# Designing an antibody against a Leptospira HPt domain-containing protein

The surface this binder covers is mostly helical, with a few loop residues, and it mixes hydrophobic, polar and charged side chains. It belongs to an HPt domain-containing protein from Leptospira, and the sequence shown may be one domain of that protein.

Target: MHLLIDWSRIESLVDMNDPEDQAWLKEMIASLLENMATRVENLDRLMLSKDPKDLQSELHQIKGVAANFGLAALSEVVIKAEALVKAGDVETSILEGKKFQGFGNPQNWNSKINSLRR

Starting antibody Fv: VH: EVQLVESGGGLVKPGGSLRLSCAASGFTFSNYYMHWVRQTPEKRLEWVATISGSEGSTYFPDSVKGRFTISRDNAKNSLYLQMNSLRAEDTAVYYCARRSYELNPDGLIMYLVWGQGTTVTVSS VL: DIVMTQTPLSLSVTPGQPASISCKSSQRPDSSSSIIRFNWYLQKPGQSPQLLIYYASNRFSGVPDRFSGSGSGTDFTLKISRVEAEDVGVYYCMQDRGSSLTFGGGTKVEIK

Co-folded model of the target and the binder:
Amino acid sequence: MHLLIDWSRIESLVDMNDPEDQAWLKEMIASLLENMATRVENLDRLMLSKDPKDLQSELHQIKGVAANFGLAALSEVVIKAEALVKAGDVETSILEGKKFQGFGNPQNWNSKINSLRR
Amino acid sequence: EVQLVESGGGLVKPGGSLRLSCAASGFTFSNYYMHWVRQTPEKRLEWVATISGSEGSTYFPDSVKGRFTISRDNAKNSLYLQMNSLRAEDTAVYYCARRSYELNPDGLIMYLVWGQGTTVTVSS
Amino acid sequence: DIVMTQTPLSLSVTPGQPASISCKSSQRPDSSSSIIRFNWYLQKPGQSPQLLIYYASNRFSGVPDRFSGSGSGTDFTLKISRVEAEDVGVYYCMQDRGSSLTFGGGTKVEIK
Repeated sequence: MHLLIDWSRIESLVDMNDPEDQAWLKEMIASLLENMATRVENLDRLMLSKDPKDLQSELHQIKGVAANFGLAALSEVVIKAEALVKAGDVETSILEGKKFQGFGNPQNWNSKINSLRR
Repeated sequence: EVQLVESGGGLVKPGGSLRLSCAASGFTFSNYYMHWVRQTPEKRLEWVATISGSEGSTYFPDSVKGRFTISRDNAKNSLYLQMNSLRAEDTAVYYCARRSYELNPDGLIMYLVWGQGTTVTVSS
Repeated sequence: DIVMTQTPLSLSVTPGQPASISCKSSQRPDSSSSIIRFNWYLQKPGQSPQLLIYYASNRFSGVPDRFSGSGSGTDFTLKISRVEAEDVGVYYCMQDRGSSLTFGGGTKVEIK
């Protein structure tokens, strides 16, 4: 299993020759990492409460983040988990969702993200 | 919950100085660009200053460049605007604002989260 | 410097009738990042500005579907298909260019 990132998708959000767009990319990546850490904390809480509505809503939001940033490994997990909660299988969705715990840690991301944070 | 609370507004004479503060909570302050935006009595919104997160780069429109300074204290989650050589046209409500990004299934949302504002009146 | 020209400066609208607000930018905001950073805000009386439309055409959460945004290049439009009493306030377009923000001059919407 690998944290495959579609860097072409992320880089298409900006003009890499424009210094203002380079600054925006750094800010967006920092915001993404904070958003992901918060999402992992929220999922841990929602998995304890087992509320299918709130879990589905949170999974839907994470799916949007994964799609827009080209986070293929996260996309696989969240798509499966969302489909399971939509089908009423909350317990299996929670088991799939536990794989999220690594995505809040930047060390699980590829070296491109780490180099941009320097 | 994101909160931005401005303070330090008041009445000041032309040529005077005033320092505004913005207390931030509910997010990792150092990750975000912060802005000051003012609203004139005529209800125009005017950008006043920007400061980057940890790098501390600052930006100003020509109308306030050289008179206003923006700063932040990331350890105290605080944003500041130092206003010098104040003029009658600087009379406004001053808002602290954070640039925000959110993703949803339909795209990236970029917008500002605004404080309540603090009133600055420059008058003899 | 970017100038955003917003017209009209005020609208007085009979309830239930449509309204249209134009915003024209002196420079194109239409690189991928520039388009993402074009918004409409509504400031209701006594409140701070609130996001209404992001990325030129997308309604923010909780915004009624009577609001729609459109436009490309330098010309952008906000439409309200049927104005209601709760829609009164000042509407602003905004462009975020990273280090700077540019606002339109505002459009005051009132009920006749």

HC and LC mark the antibody's heavy and light chains, and residues with neither label belong to the target. Numbering runs sequentially along each chain. All structures and binding outcomes here are computed, and none comes from an experiment.

Each mutant is built on the best design so far and compared with it. The starting design cannot be placed reliably on the target.

## Mutant 1: HC Y32R

What happens when the aromatic HC Tyr32 in CDR-H1 becomes a positively charged arginine?

Prediction: HC Y32R leaves predicted binding about the same. Neither version has a dependable placement, so their contacts cannot be compared. The change is not kept.

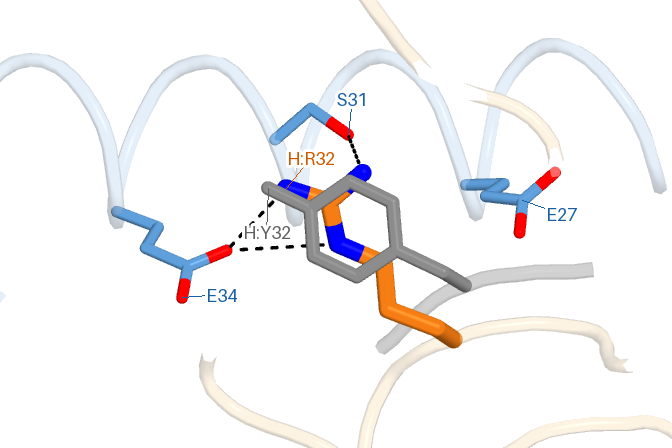
HC Y32R with Glu27, Ser31 and Glu34, showing the old side chain in gray, the new one in orange and target residues in blue. In every panel, a dashed line is a polar contact in that particular model; a bond that most other predictions lack is treated as absent in the text.

## Mutant 2: HC T28K

How does a long, basic lysine fare in place of HC Thr28 in CDR-H1?

Prediction: HC T28K comes out roughly level in the prediction. How the antibody sits remains uncertain, and the threonine stays.

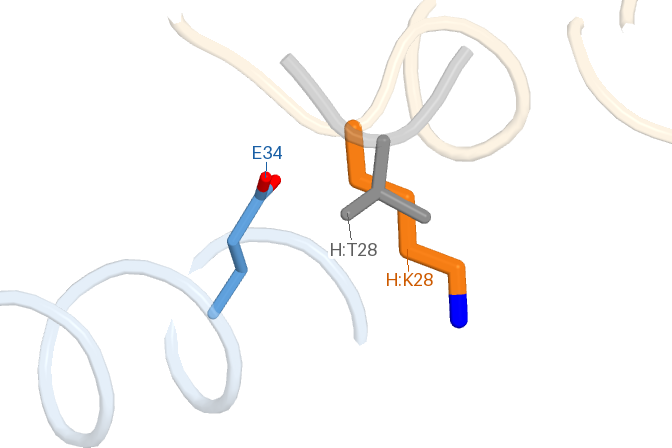
HC T28K with target residue Glu34.

## Mutant 3: HC F27N/P105T

What follows from replacing HC Phe27 in CDR-H1 with asparagine and HC Pro105 in CDR-H3 with threonine?

Prediction: HC F27N/P105T makes little difference in silico. These more polar side chains bring no well-defined binding mode, and neither is carried forward.

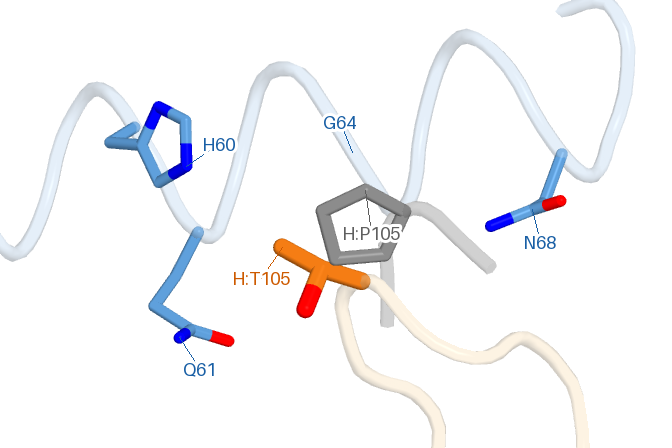
HC P105T with His60, Gln61, Gly64 and Asn68.

## Mutant 4: LC S99R

Does it matter if the small LC Ser99 in CDR-L3 becomes arginine?

Prediction: With LC S99R, predicted affinity is essentially unchanged. The arginine rests against Glu20, but touching an oppositely charged residue brings no evident gain here. The serine stays.

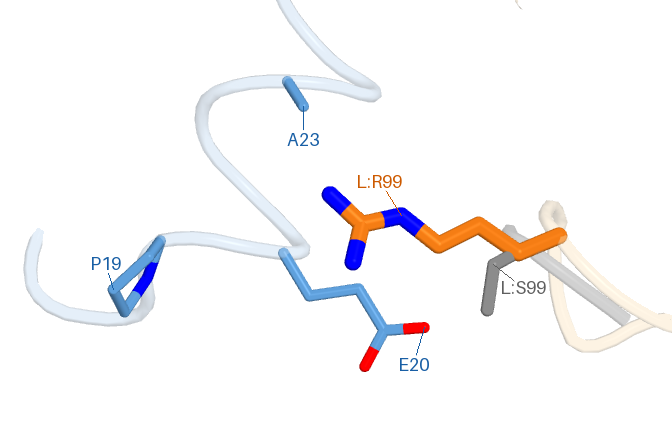
LC S99R with Pro19, Glu20 and Ala23.

## Mutant 5: LC S32T

Threonine adds a methyl group to LC Ser32 in CDR-L1, so how does the design respond?

Prediction: LC S32T performs much like the start in silico. The interface is still too uncertain to interpret, and the change is dropped.

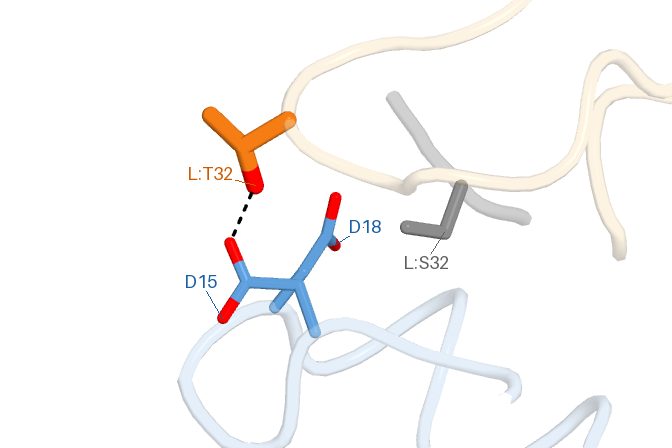
LC S32T with Asp15 and Asp18, the old binder superimposed on the new pose.

## Mutant 6: HC R99P

What is the effect of proline in place of HC Arg99 in CDR-H3?

Prediction: HC R99P is about neutral for predicted binding. The proline makes no consistent contact with the target, and the arginine is retained.

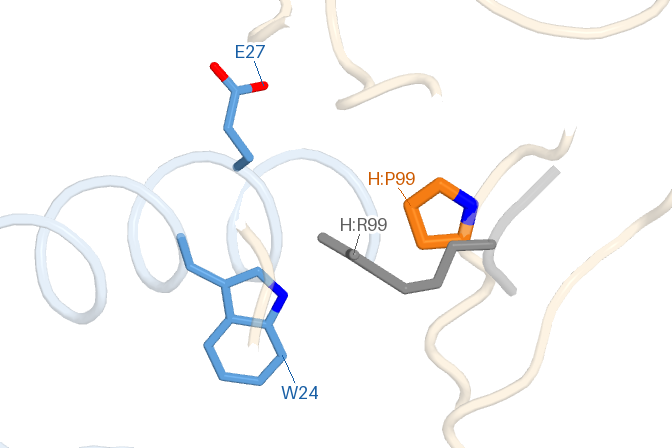
HC R99P with Trp24 and Glu27.

## Mutant 7: LC S31A/S32M

What if LC Ser31 and LC Ser32 in CDR-L1 become nonpolar alanine and methionine?

Prediction: LC S31A/S32M roughly ties with the start in the prediction. The antibody still finds no reliable position, so both serines remain.

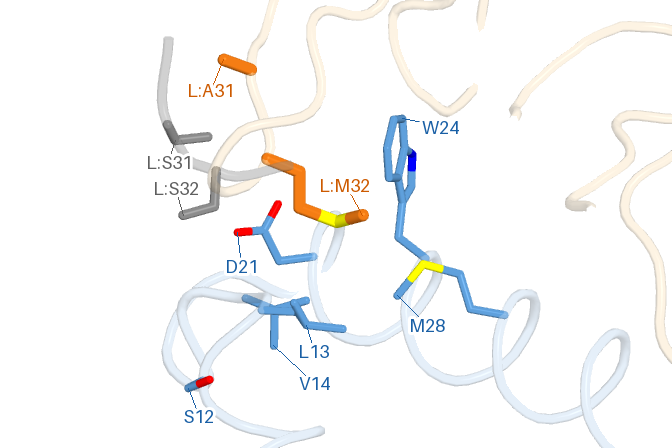
LC S31A/S32M with Ser12, Leu13, Val14, Asp21, Trp24 and Met28.

## Mutant 8: LC D96K

How does reversing the charge of LC Asp96 in CDR-L3 with a lysine affect the design?

Prediction: LC D96K is predicted to impair binding. With neither version placed reliably, contacts cannot explain why. The start remains the best design so far.

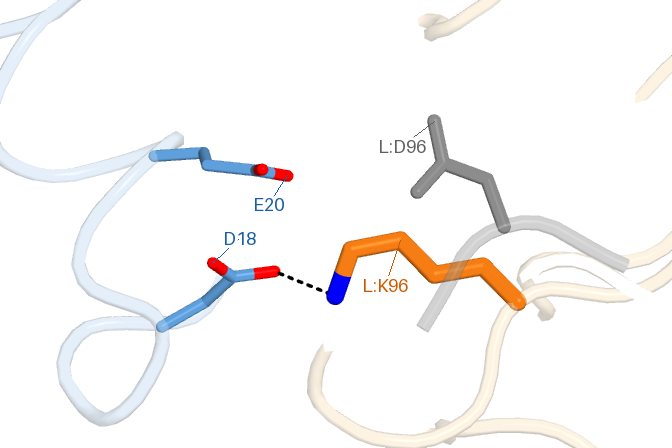
LC D96K with Asp18 and Glu20, the old binder superimposed on the new pose.

## Mutant 9: LC S99M

What does a flexible, hydrophobic methionine do in place of LC Ser99?

Prediction: Predicted affinity hardly moves with LC S99M, as with arginine at this position. No clear binding mode emerges, and the change is set aside.

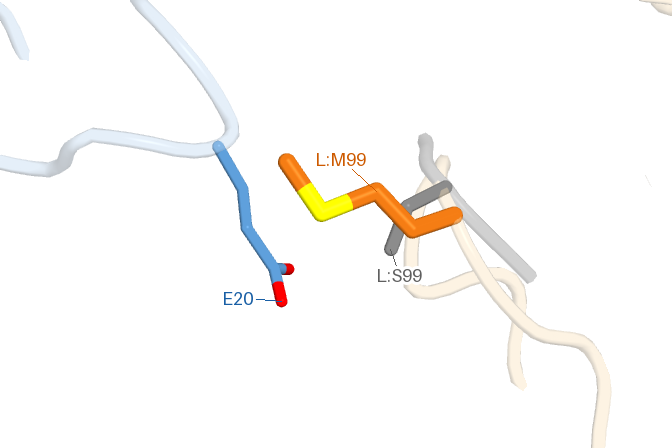
LC S99M with target residue Glu20.

## Mutant 10: HC Y101F/M110Q

What happens when HC Tyr101 becomes phenylalanine and HC Met110 becomes glutamine, both in CDR-H3?

Prediction: HC Y101F/M110Q is predicted to bind far better and becomes the best design so far. The antibody now has a defined placement. HC Phe101 lies against Trp24, Glu27, Met28 and Ser31 along one helix face, while HC Gln110 touches Trp24 and hydrogen-bonds to it.

Removing the tyrosine hydroxyl may make the ring easier to bury, and the glutamine amide offers hydrogen bonding that methionine largely lacks. Because the changes come together, neither can be credited alone. Both are carried forward.

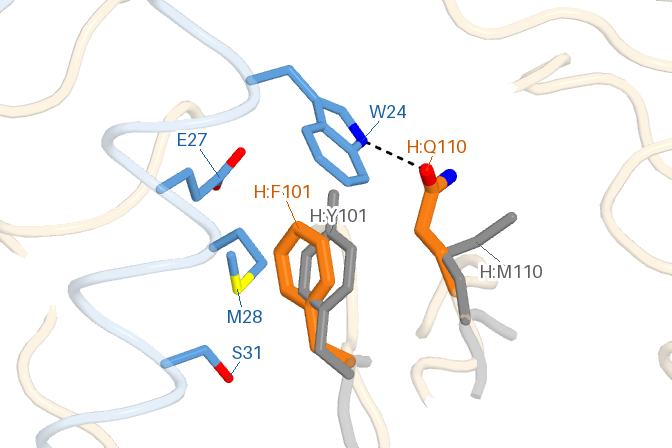
HC Y101F/M110Q with Trp24, Glu27, Met28 and Ser31.

## Mutant 11: HC R99P

With HC Y101F/M110Q in place, how does swapping HC Arg99 for proline turn out?

Prediction: HC R99P comes out far behind in the prediction and is rejected. The arginine lies against Trp24 and forms a salt bridge with Glu27, whereas the proline mutant cannot be placed reliably. Proline removes the charge and may also distort the loop. The same change is neutral in the starting design, probably because there is no settled interface to lose.

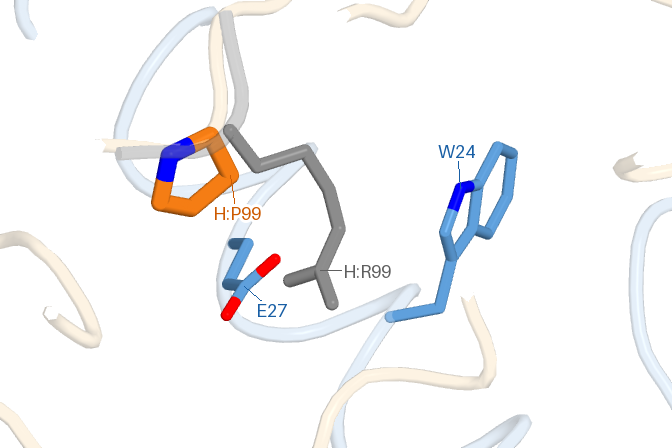
HC R99P with target residues Trp24 and Glu27.

## Mutant 12: HC E55Q

What comes of exchanging HC Glu55 in CDR-H2 for its neutral counterpart, glutamine?

Prediction: Predicted affinity is far lower with HC E55Q. The glutamate forms a salt bridge with Lys26 and touches Arg118, and with glutamine the antibody's position becomes uncertain. The side chains are similar in size, which points to the lost negative charge as the cause. The glutamate stays.

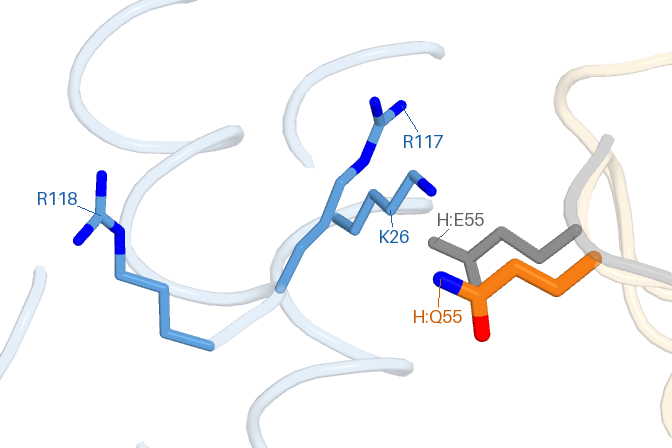
HC E55Q with Lys26, Arg117 and Arg118.

## Mutant 13: LC R97Q

How does glutamine compare with LC Arg97 in CDR-L3?

Prediction: LC R97Q underperforms in silico and is not kept. The arginine's salt bridge with Asp18 disappears, and glutamine only grazes Glu20. HC Leu108 also loses contact with Trp24 and Phe69, suggesting that this charge pair helps position the heavy chain as well.

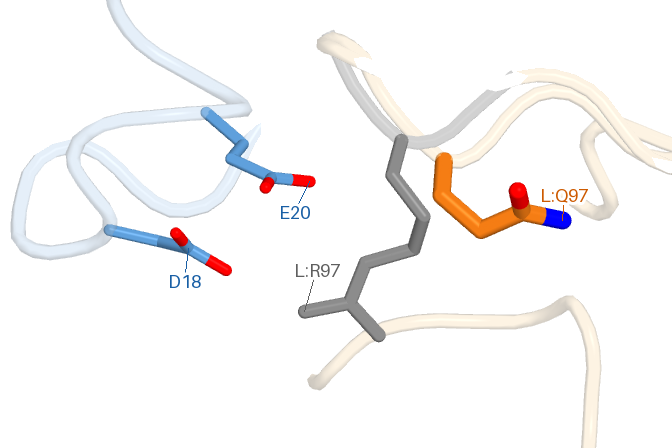
LC R97Q with Asp18 and Glu20.

## Mutant 14: HC L103I

What results when HC Leu103 in CDR-H3 becomes its isomer, isoleucine?

Prediction: HC L103I is predicted to improve binding, giving a new best design so far. Isoleucine keeps leucine's contacts with Ser31, Leu32, Asn35 and Phe69, reaches Val65 and gains a backbone hydrogen bond to Arg39. Elsewhere, HC Tyr32 gains a hydrogen bond to Ser31, while HC Thr28 loses one to Glu34. Branching nearer the backbone may fit this partly hydrophobic patch more closely.

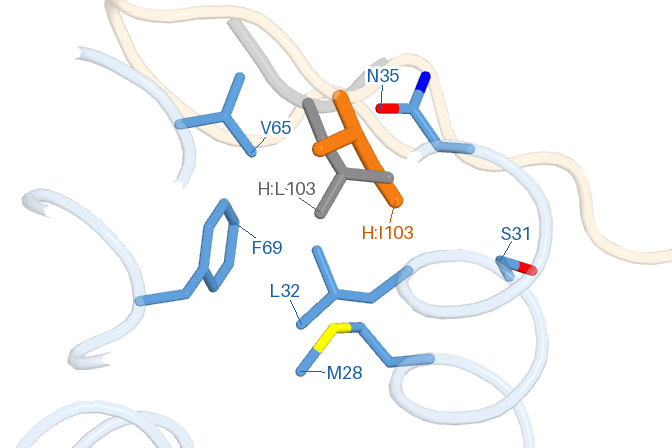
HC L103I with Met28, Ser31, Leu32, Asn35, Val65 and Phe69.

## Mutant 15: HC P105A

What is the effect of alanine in place of HC Pro105 in CDR-H3?

Prediction: HC P105A comes out ahead in the prediction and is carried forward. Proline sits against Gln61, Gly64 and Val65. Of these, alanine keeps only Gln61, but it adds backbone hydrogen bonds to Gln61 and Asn68. LC Ser31 also gains a hydrogen bond to Asp18, and LC Arg97 now touches Glu20.

Unlike proline, alanine has a backbone NH and no restraining ring, which may let the loop meet these polar side chains. Threonine shares those features, but its neutral result comes alongside HC F27N in a design with no settled interface.

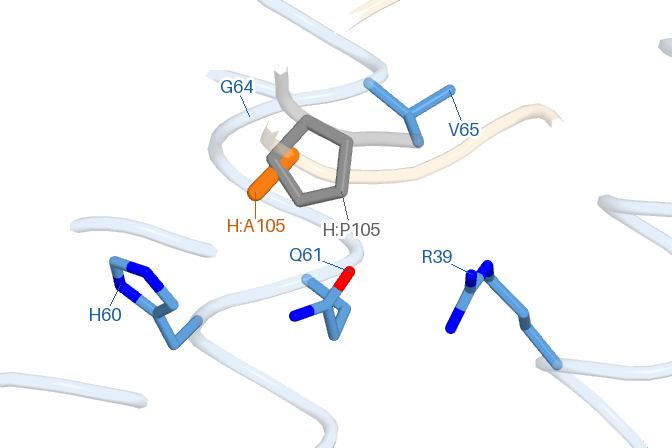
HC P105A with Arg39, His60, Gln61, Gly64 and Val65.

## Mutant 16: LC S34G

What if LC Ser34 in CDR-L1 is trimmed to glycine?

Prediction: LC S34G is predicted to bind about equally well. Serine just brushes Leu13, and glycine makes only glancing contact with Ser12, Leu13 and Val14, so the position seems peripheral. The serine stays.

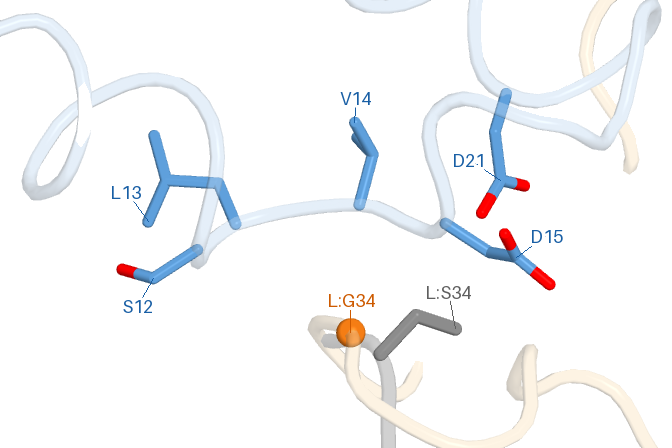
LC S34G with Ser12, Leu13, Val14, Asp15 and Asp21.

## Mutant 17: LC R37N

How does the design fare with asparagine replacing LC Arg37 in CDR-L1?

Prediction: LC R37N is predicted to bind worse and is dropped. Arginine forms a salt bridge with Asp21 and lies against Trp24, while the shorter, neutral asparagine scarcely reaches Trp24. Asp18 also loses its hydrogen bond with LC Ser31 and its salt bridge with LC Arg97, and LC Ile35 leaves Leu13. The arginine's length and charge appear to steady the surrounding light-chain contacts.

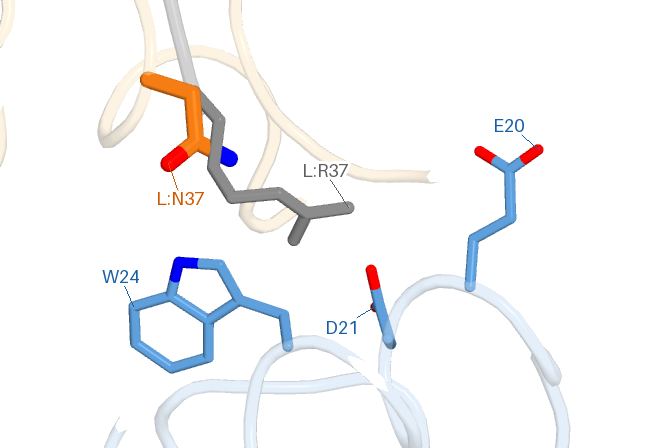
LC R37N with Glu20, Asp21 and Trp24.

## The final design

The best design overall is mutant 15, which carries HC Y101F/L103I/P105A/M110Q. It far outperforms the start in silico, and its interface is predicted with moderate confidence.

Final sequence: VH: EVQLVESGGGLVKPGGSLRLSCAASGFTFSNYYMHWVRQTPEKRLEWVATISGSEGSTYFPDSVKGRFTISRDNAKNSLYLQMNSLRAEDTAVYYCARRSFEINADGLIQYLVWGQGTTVTVSS VL: DIVMTQTPLSLSVTPGQPASISCKSSQRPDSSSSIIRFNWYLQKPGQSPQLLIYYASNRFSGVPDRFSGSGSGTDFTLKISRVEAEDVGVYYCMQDRGSSLTFGGGTKVEIK

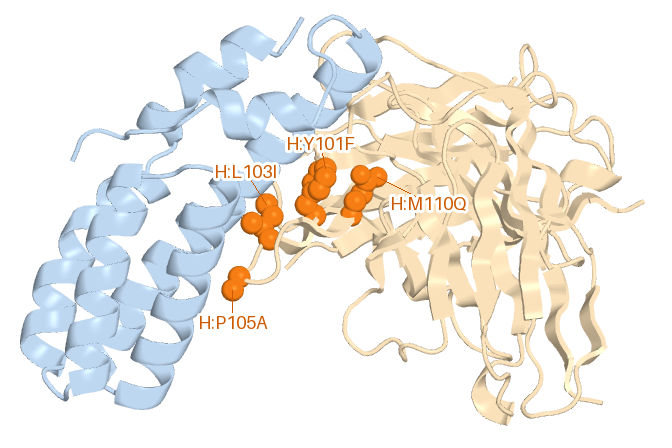
The whole final complex, with the target pale blue, the binder pale orange and the side chains of HC Y101F/L103I/P105A/M110Q as orange spheres.

## What this target wants from a binder

The predictions favor a CDR-H3 that covers the hydrophobic surface formed by Trp24, Met28, Leu32, Val65 and Phe69. Aromatic HC Phe101 and aliphatic HC Ile103 and HC Leu108 do this, with isoleucine preferred over leucine at HC position 103. Hydrogen bonds accompany the packing: HC Gln110, tested only together with HC Phe101, engages Trp24, and the small HC Ala105 makes backbone hydrogen bonds to Gln61 and Asn68.

Around this core, the predictions favor complementary charges, with HC Arg99 facing Glu27, LC Arg37 facing Asp21, and LC Arg97 facing Asp18 and Asp21. Acidic HC Glu55 is also preferred over glutamine, although its salt bridge with Lys26 is not among the final design's contacts.

The predictions argue against neutralizing these charges, reversing that of LC Asp96, or having proline at HC position 99 or 105 once the interface is established.